The target was a DUF892 family protein from an unclassified Azospirillum, possibly a single domain of it: MTELEYLNRHHEVTETYIGLARLRLQEGLPGEAGRLLDHCCQKLNELREERMGPELTAKAKAAGLIA

The starting antibody Fv, with its heavy chain (HC) and light chain (LC) each numbered sequentially, was: VH: EVQLVESGGGLVQPGGSLRLSCAASGYTSDYYAINWVRQAPGKGLEWVGDIEPLVDATNYNQNFKDRFTISRDKSKNTAYLQMNSLRAEDTAVYYCARGAKTSGGVAYFAYWGQGTLVTVSS VL: DIQMTQSPSSLSASVGDRVTITCRASESISEGGRNYLNWFQQKPGKAPKLLIYSGSNLQSGVPSRFSGSGSGTDFTLTISSLQPEDFATYYCHQNYSSEDAFGQGTKVEIK

A model of the two together, with the target as the first chain:
Amino acid sequence: MTELEYLNRHHEVTETYIGLARLRLQEGLPGEAGRLLDHCCQKLNELREERMGPELTAKAKAAGLIA
Amino acid sequence: EVQLVESGGGLVQPGGSLRLSCAASGYTSDYYAINWVRQAPGKGLEWVGDIEPLVDATNYNQNFKDRFTISRDKSKNTAYLQMNSLRAEDTAVYYCARGAKTSGGVAYFAYWGQGTLVTVSS
Amino acid sequence: DIQMTQSPSSLSASVGDRVTITCRASESISEGGRNYLNWFQQKPGKAPKLLIYSGSNLQSGVPSRFSGSGSGTDFTLTISSLQPEDFATYYCHQNYSSEDAFGQGTKVEIK
């Protein structure tokens, strides 16, 4: 994955999930907002691992730098 | 007016699988999550999980996330609960439910289906 | 996760009585002046029915004898004058945290 592809996908995930979470908060649905934010974090973690590749991801996890 | 109808319940052996459906009908311009809630005979209500329709994000009660999968078919306005590795304690009526928009927010779980019975027995 | 405890587990009352059911959350489910607590009625063989949302808002079509109050961890459902059709089990529910939770239920029996 190229740097530009990573940055574009990162922006898309944050904008989509944070936008929806803010809407759910405005509607009085904090549980649903929290679940959307958890998905945002999960998607961004997956994207980071895809960018880093399996070897670097394993090293970072063993060193405690990522979960 | 939104109407929810569950289907797909029945008798299944331990270790078996079953897929429940929640068909939604009626007009709405809002897009609130479809939730699954179950109730074992003589017991209380237990939230199973939901699906957020705009991003198809699924969420689960921790006790179910390895055995149950929630999905949706937008073209049929239907949500599904796929249940695998069924156990006797999964015997329950399964409901789907969702909120309704009001002038002051959301009436949480304003719409419920009639429920569908799943019996897990040898 | 937030545990919801109802009291009493059951009660028996006469038509016309004032009935009070309490619900306690293991941690606050109130924020920004909002209460993320809902009340449901369930009759045998039927799906639950929403009575009160956001702590005190009466759902459309629900009789005005039902009311909700409280904040923080302590909430109350009140039936001001019990009617024969109010024989049911009542559940509180929170939608504050990322995992929804129901109370264990309160069965109301008419004498």

Every structure and every verdict on binding here came from prediction, and nothing was measured.

The first step made the substitution HC A33S in the starting design, which served as the template, and the calculation strongly disfavored it. The alanine, in CDR-H1, had only grazed target E32, yet with serine the complex could no longer be modelled with confidence. So slight a contact did not account for so large a loss. The added hydroxyl may have been hard to accommodate where the loop packed against the rest of the antibody. The template kept its alanine.

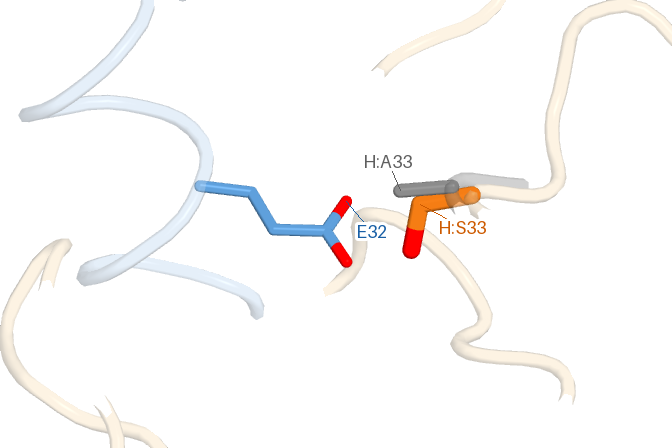
HC A33S laid onto the template's pose near target E32, with the old side chain in gray, the new one in orange and target residues in blue. These views use one predicted model apiece and draw its polar contacts as dashes; the discussion ignores those that don't recur across predictions.

Step 2, HC Y31F, was neither favored nor disfavored by the calculation. This CDR-H1 residue hydrogen-bonded to target R24 through its backbone, and phenylalanine did the same, which suggested that the tyrosine hydroxyl was dispensable in this template. A backbone hydrogen bond between LC N95 and target G31 disappeared elsewhere, with no evident net cost. The substitution was not carried forward.

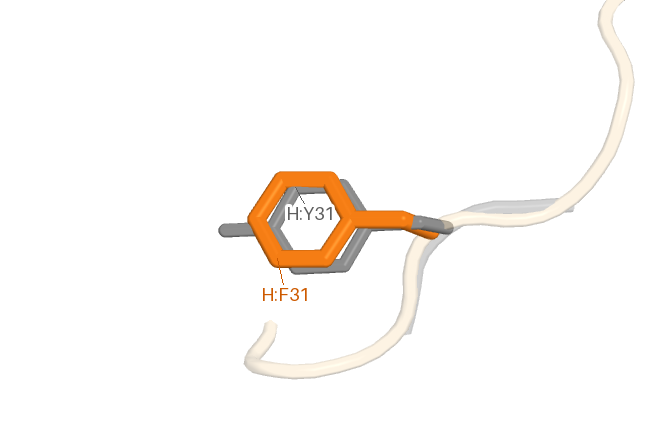
HC Y31F, with no target residue near enough to be drawn.

HC D50V, tried in step 3, was disfavored. In the template, this CDR-H2 aspartate formed a salt bridge with target R35 while lying close to the like charge of target E32. Valine removed the possible repulsion along with the attraction, and the variant had no reliable predicted pose. The likely reading was that pairing with the arginine was worth more than relief from the glutamate, and the aspartate stayed.

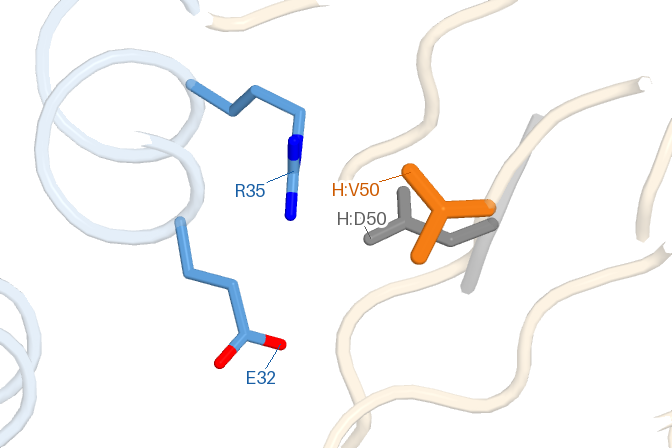
HC D50V beside target E32 and R35.

Step 4 introduced HC G105D, which the calculation disfavored heavily. The glycine, in CDR-H3, had made only marginal contact with target E27, and the aspartate variant could not be placed confidently on the target. A new carboxylate beside a glutamate could have been repelled. Glycine also permits backbone angles that other residues adopt poorly, so the loop itself might have been strained. The result could not separate these explanations, and the template was unchanged.

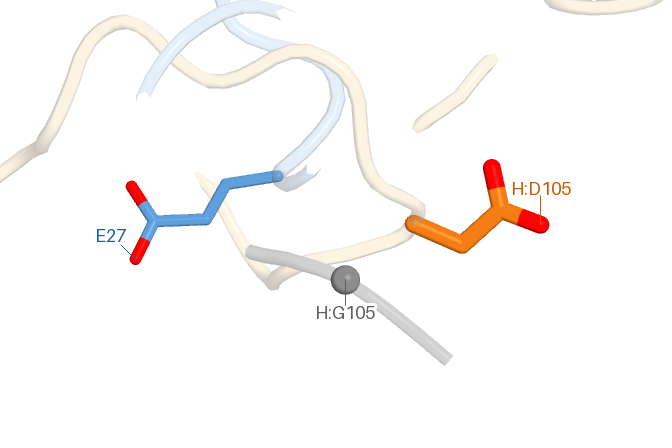
HC G105D laid onto the template's pose next to target E27.

In step 5, the calculation disfavored LC Y36M. The CDR-L1 tyrosine had rested against target G28 and P30, where a short loop led into a helix, whereas methionine left the binding mode uncertain. Glycine and proline offer surfaces well suited to a flat aromatic ring. A flexible methionine, though hydrophobic, probably made a poorer match, and tyrosine was retained.

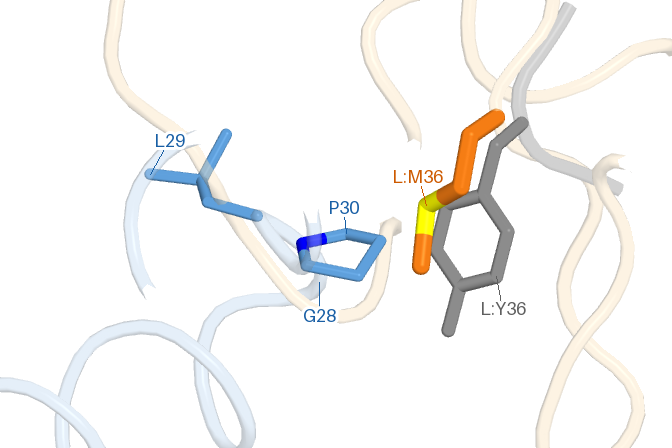
LC Y36M laid onto the template's pose, with target G28, L29 and P30.

Step 6 combined HC Y32R with HC A57T, and the calculation was indifferent to the pair. In CDR-H1, the tyrosine's packing against target E27 and L29 gave way to a salt bridge from arginine to E27. In CDR-H2, threonine kept the alanine's contact with target H39 and also reached target Y17. The new interactions may simply have offset the lost packing, but the separate effects of the substitutions were unknown. Neither entered the template.

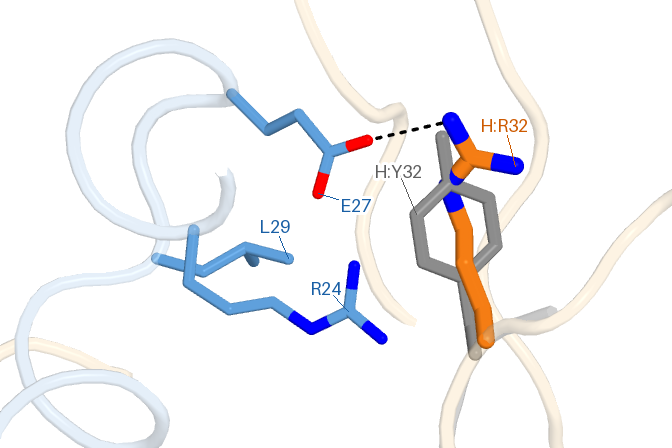
HC Y32R among target R24, E27 and L29.

HC V55W followed in step 7 and was strongly disfavored by the calculation. The valine, in CDR-H2, had fitted against Y17 and L20 on a target helix, and with tryptophan no dependable pose emerged. A hydrophobic patch does not necessarily have room for a larger hydrophobic partner. The indole probably exceeded the available space, and the template kept valine.

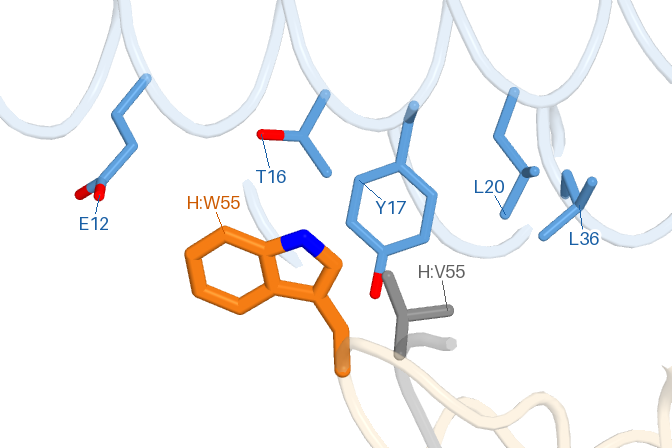
HC V55W with target E12, T16, Y17, L20 and L36.

Step 8 paired HC A33S with LC R34K, a combination that the calculation also strongly disfavored. In the template, the HC alanine lay at the edge of target E32, and the CDR-L1 arginine donated a hydrogen bond to the backbone of target Q26. The variant yielded no trustworthy complex in which to follow either contact. Because HC A33S had produced a similar outcome alone, it could have accounted for the whole loss, and little could be concluded about the lysine. Both were set aside.

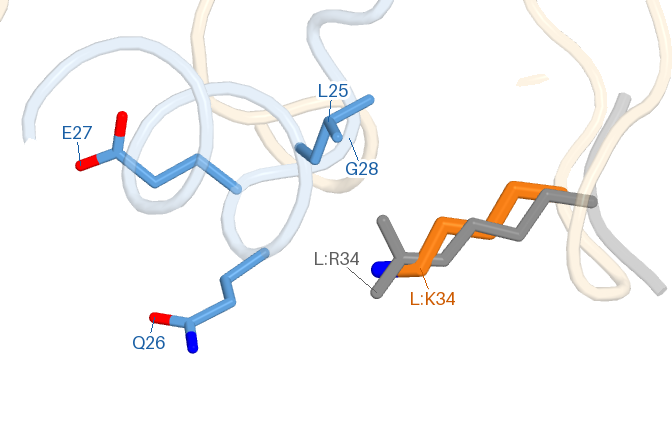
LC R34K laid onto the template's pose near target L25, Q26, E27 and G28.

With HC V55F in step 9, the design was disfavored, though less severely than with tryptophan. Again the valine's packing against target Y17 and L20 was replaced by an uncertain pose. The two aromatic substitutions were consistent with a size limit, since the larger ring carried the larger penalty. Valine remained in place.

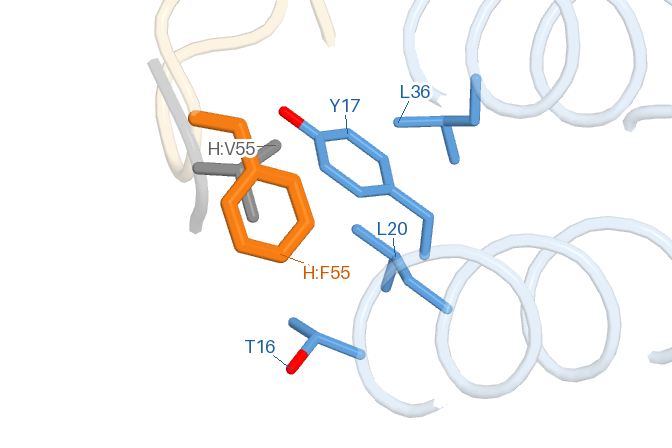
HC V55F with target T16, Y17, L20 and L36.

Step 10, LC S98R, was favored by the calculation. The CDR-L3 serine had engaged target R35 only through a backbone hydrogen bond. Arginine preserved that bond, lay along target G34, R35 and D38, hydrogen-bonded to the backbone of G34 and formed a salt bridge with D38. The gain plausibly drew on both parts of the side chain: its long aliphatic stem covered the helix surface, exposed at the glycine, while its charged tip met an acidic partner. This variant became the template.

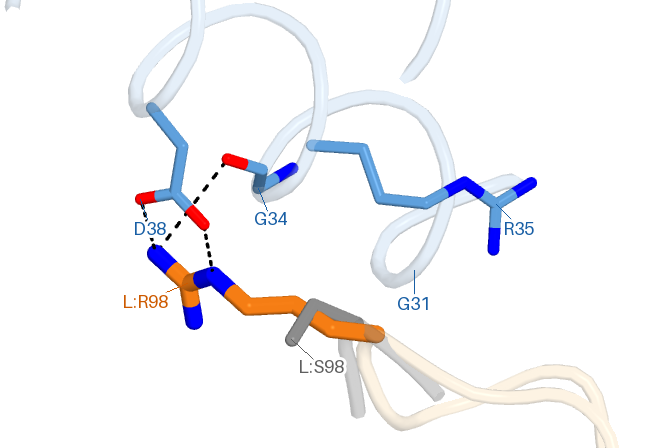
LC S98R against target G31, G34, R35 and D38.

Step 11 changed the same position again with LC R98N, and the calculation disfavored it by a wide margin. Asparagine still packed against target G34 and R35 and kept the backbone hydrogen bond to R35. However, it lost the hydrogen bond to the G34 backbone and the packing on D38, and the salt bridge to D38 became an ordinary hydrogen bond. A contact gained between HC Y32 and target L29 did not compensate. Taken with the serine result, this suggested that the site called for reach and positive charge, which a short polar residue could not supply. Arginine was kept.

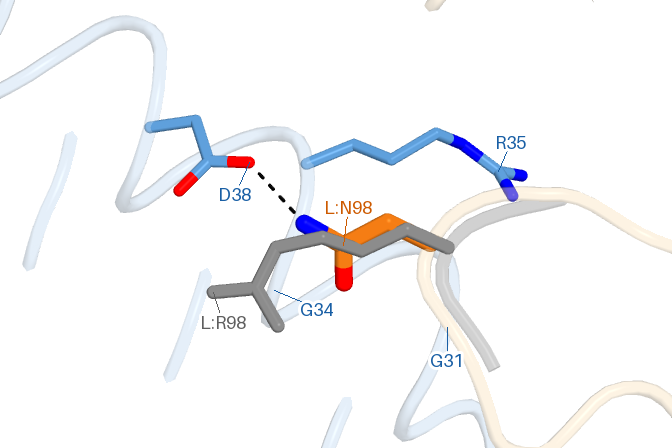
LC R98N against target G31, G34, R35 and D38.

LC Y96I, in step 12, left the calculated preference essentially unchanged. Like the tyrosine, isoleucine at this CDR-L3 position packed against target P30 and formed a backbone-to-backbone hydrogen bond with target G31. The position apparently needed a correctly placed main chain and some nonpolar surface, with no special requirement for a ring. The template retained tyrosine.

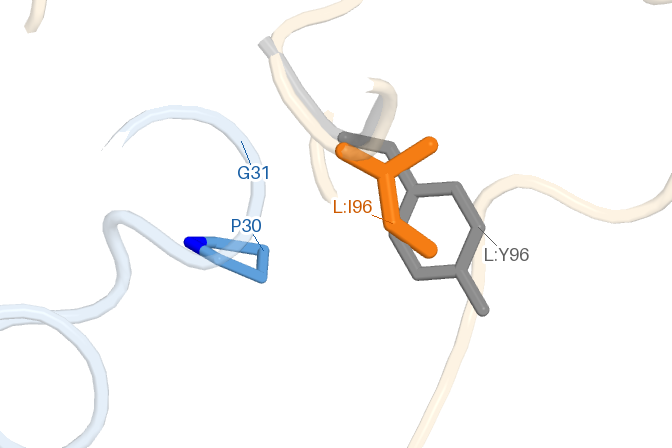
LC Y96I beside target P30 and G31.

In step 13, HC E52N and HC A57S were introduced together in CDR-H2 and were disfavored. Asparagine maintained the glutamate's packing on target L36 but gave up its salt bridge with target R24, while serine touched target H39 much as alanine had. The close approaches of HC E52 and D50 to the like-charged target E32 disappeared. HC D30 gained a backbone hydrogen bond to target R24, and HC Y32 gained packing on target R24 and L29. The lost salt bridge was a plausible reason for the decline despite these gains, although neither substitution was tested alone. Both were discarded.

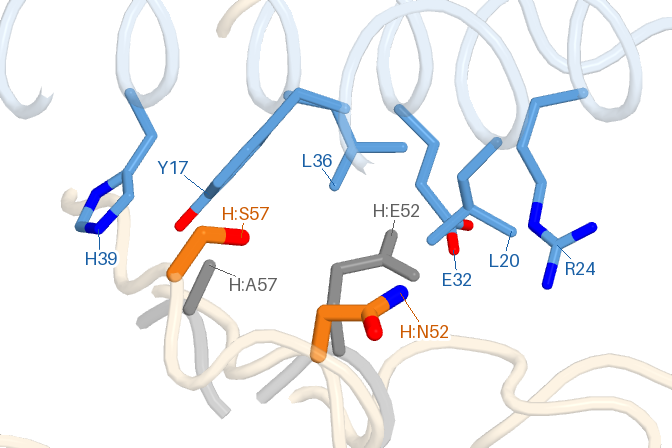
HC E52N and HC A57S with target Y17, L20, R24, E32, L36 and H39.

The calculation showed no clear preference for or against HC Y31D in step 14. Aspartate preserved the backbone hydrogen bond to target R24, and nearby HC E52 gained packing against target L20. The new negative charge formed no salt bridge with R24. Tyrosine, phenylalanine and aspartate had now performed alike here, as might be expected of a contact made through the main chain. The template was left as it stood.

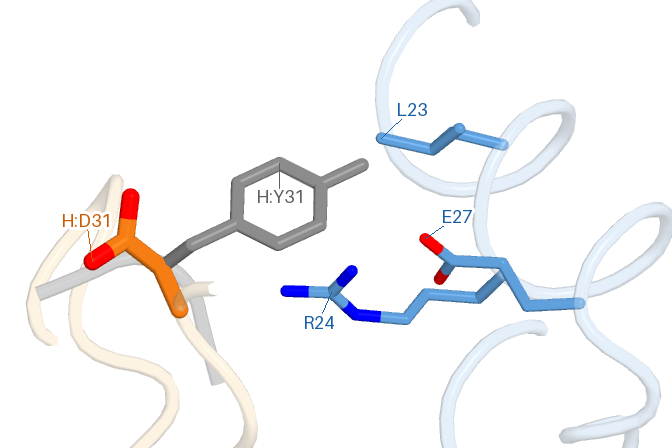
HC Y31D near target L23, R24 and E27.

Step 15 combined HC T58S and HC N59S, and the calculation favored the pair. Both CDR-H2 positions kept their earlier interactions: HC S58 hydrogen-bonded through its backbone to target H39, and HC S59 packed against target R35 and hydrogen-bonded to H39. The contacts therefore did not explain the improvement. Smaller side chains may have let the surfaces settle together more easily, but neither serine could be credited individually. Both joined LC R98 in the template.

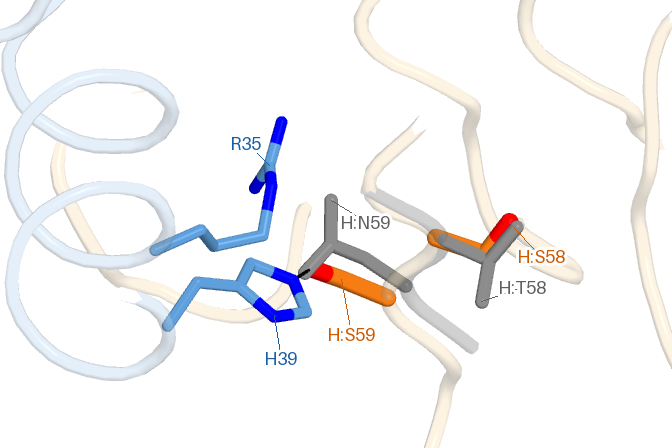
HC T58S and HC N59S beside target R35 and H39.

For LC R34Q, in step 16, the calculation came out about even. The arginine in this template hydrogen-bonded to the backbone of target L25 and Q26, at the end of a helix, whereas glutamine made no persistent contact with the target. Elsewhere, HC Y108 gained a hydrogen bond to target E32. Either the arginine's bonds contributed little or the new bond offset their loss. The substitution was not adopted.

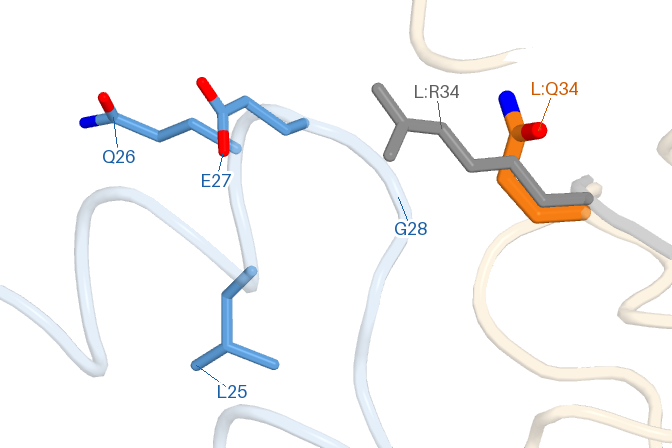
LC R34Q near target L25, Q26, E27 and G28.

HC Y108V, made in step 17, was favored by the calculation. The CDR-H3 tyrosine had packed against target L29, which the smaller valine only brushed. At the same time, HC Y31 gained a hydrogen bond to target E27, while HC Y32 lost both its hydrogen bond and its packing with that glutamate. Reduced contact was not an obvious source of improvement, but removing the ring may have allowed neighboring loops to sit more comfortably around target E27 and L29. Valine was carried forward.

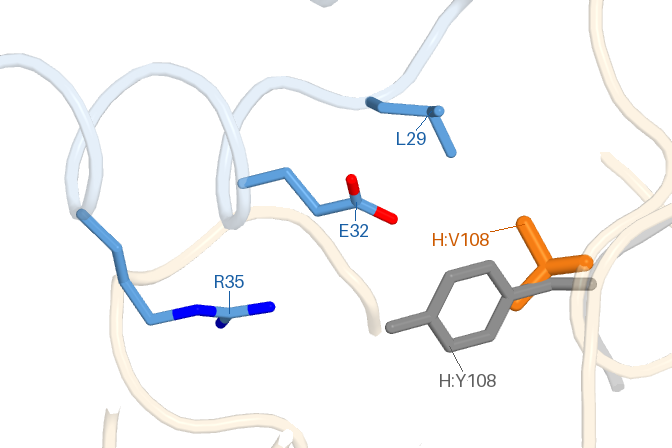
HC Y108V with target L29, E32 and R35.

The best design thus carried HC T58S, HC N59S, HC Y108V and LC S98R. The calculation strongly favored it over the starting design and modelled its interface with confidence. Its sequence was: VH: EVQLVESGGGLVQPGGSLRLSCAASGYTSDYYAINWVRQAPGKGLEWVGDIEPLVDASSYNQNFKDRFTISRDKSKNTAYLQMNSLRAEDTAVYYCARGAKTSGGVAVFAYWGQGTLVTVSS VL: DIQMTQSPSSLSASVGDRVTITCRASESISEGGRNYLNWFQQKPGKAPKLLIYSGSNLQSGVPSRFSGSGSGTDFTLTISSLQPEDFATYYCHQNYSREDAFGQGTKVEIK

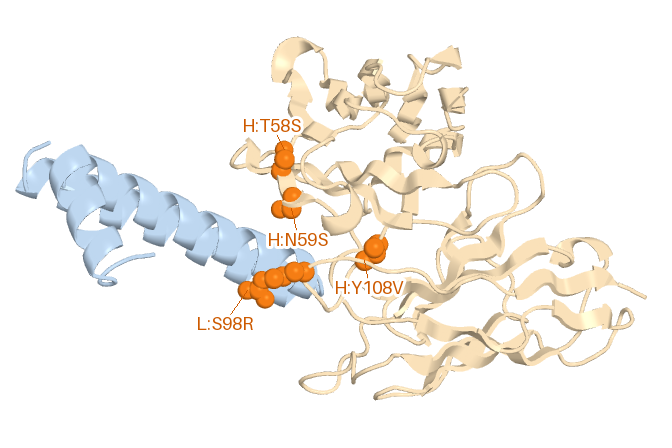
The whole final complex, with the target in pale blue, the binder in pale orange and the side chains that differ from the start as orange spheres.

Overall, the predictions favored a binder that matched the charges on the target's helices. Target R35 was met by the acidic HC D50 and LC D100, with HC W47 packed against it, and target R24 was paired with HC E52. Target D38 was best served by a long, positive side chain at LC 98. Variants that removed the charge at HC 50, at LC 98 or, in a paired substitution, at HC 52 were all disfavored.

The predictions also favored close fit over bulk: a compact valine at HC 55 against target Y17 and L20, serines at HC 58 and 59 together beside target H39, and valine at HC 108 near target L29. An aromatic ring at LC 36 suited target G28 and P30. HC 31 and LC 96, which bonded through their backbones, tolerated other side chains, and LC 34 tolerated glutamine. By the same predictions, the changes to avoid were large aromatics at HC 55, methionine at LC 36, and serine at HC 33 or aspartate at HC 105, two positions where small residues mattered despite scarcely contacting the target.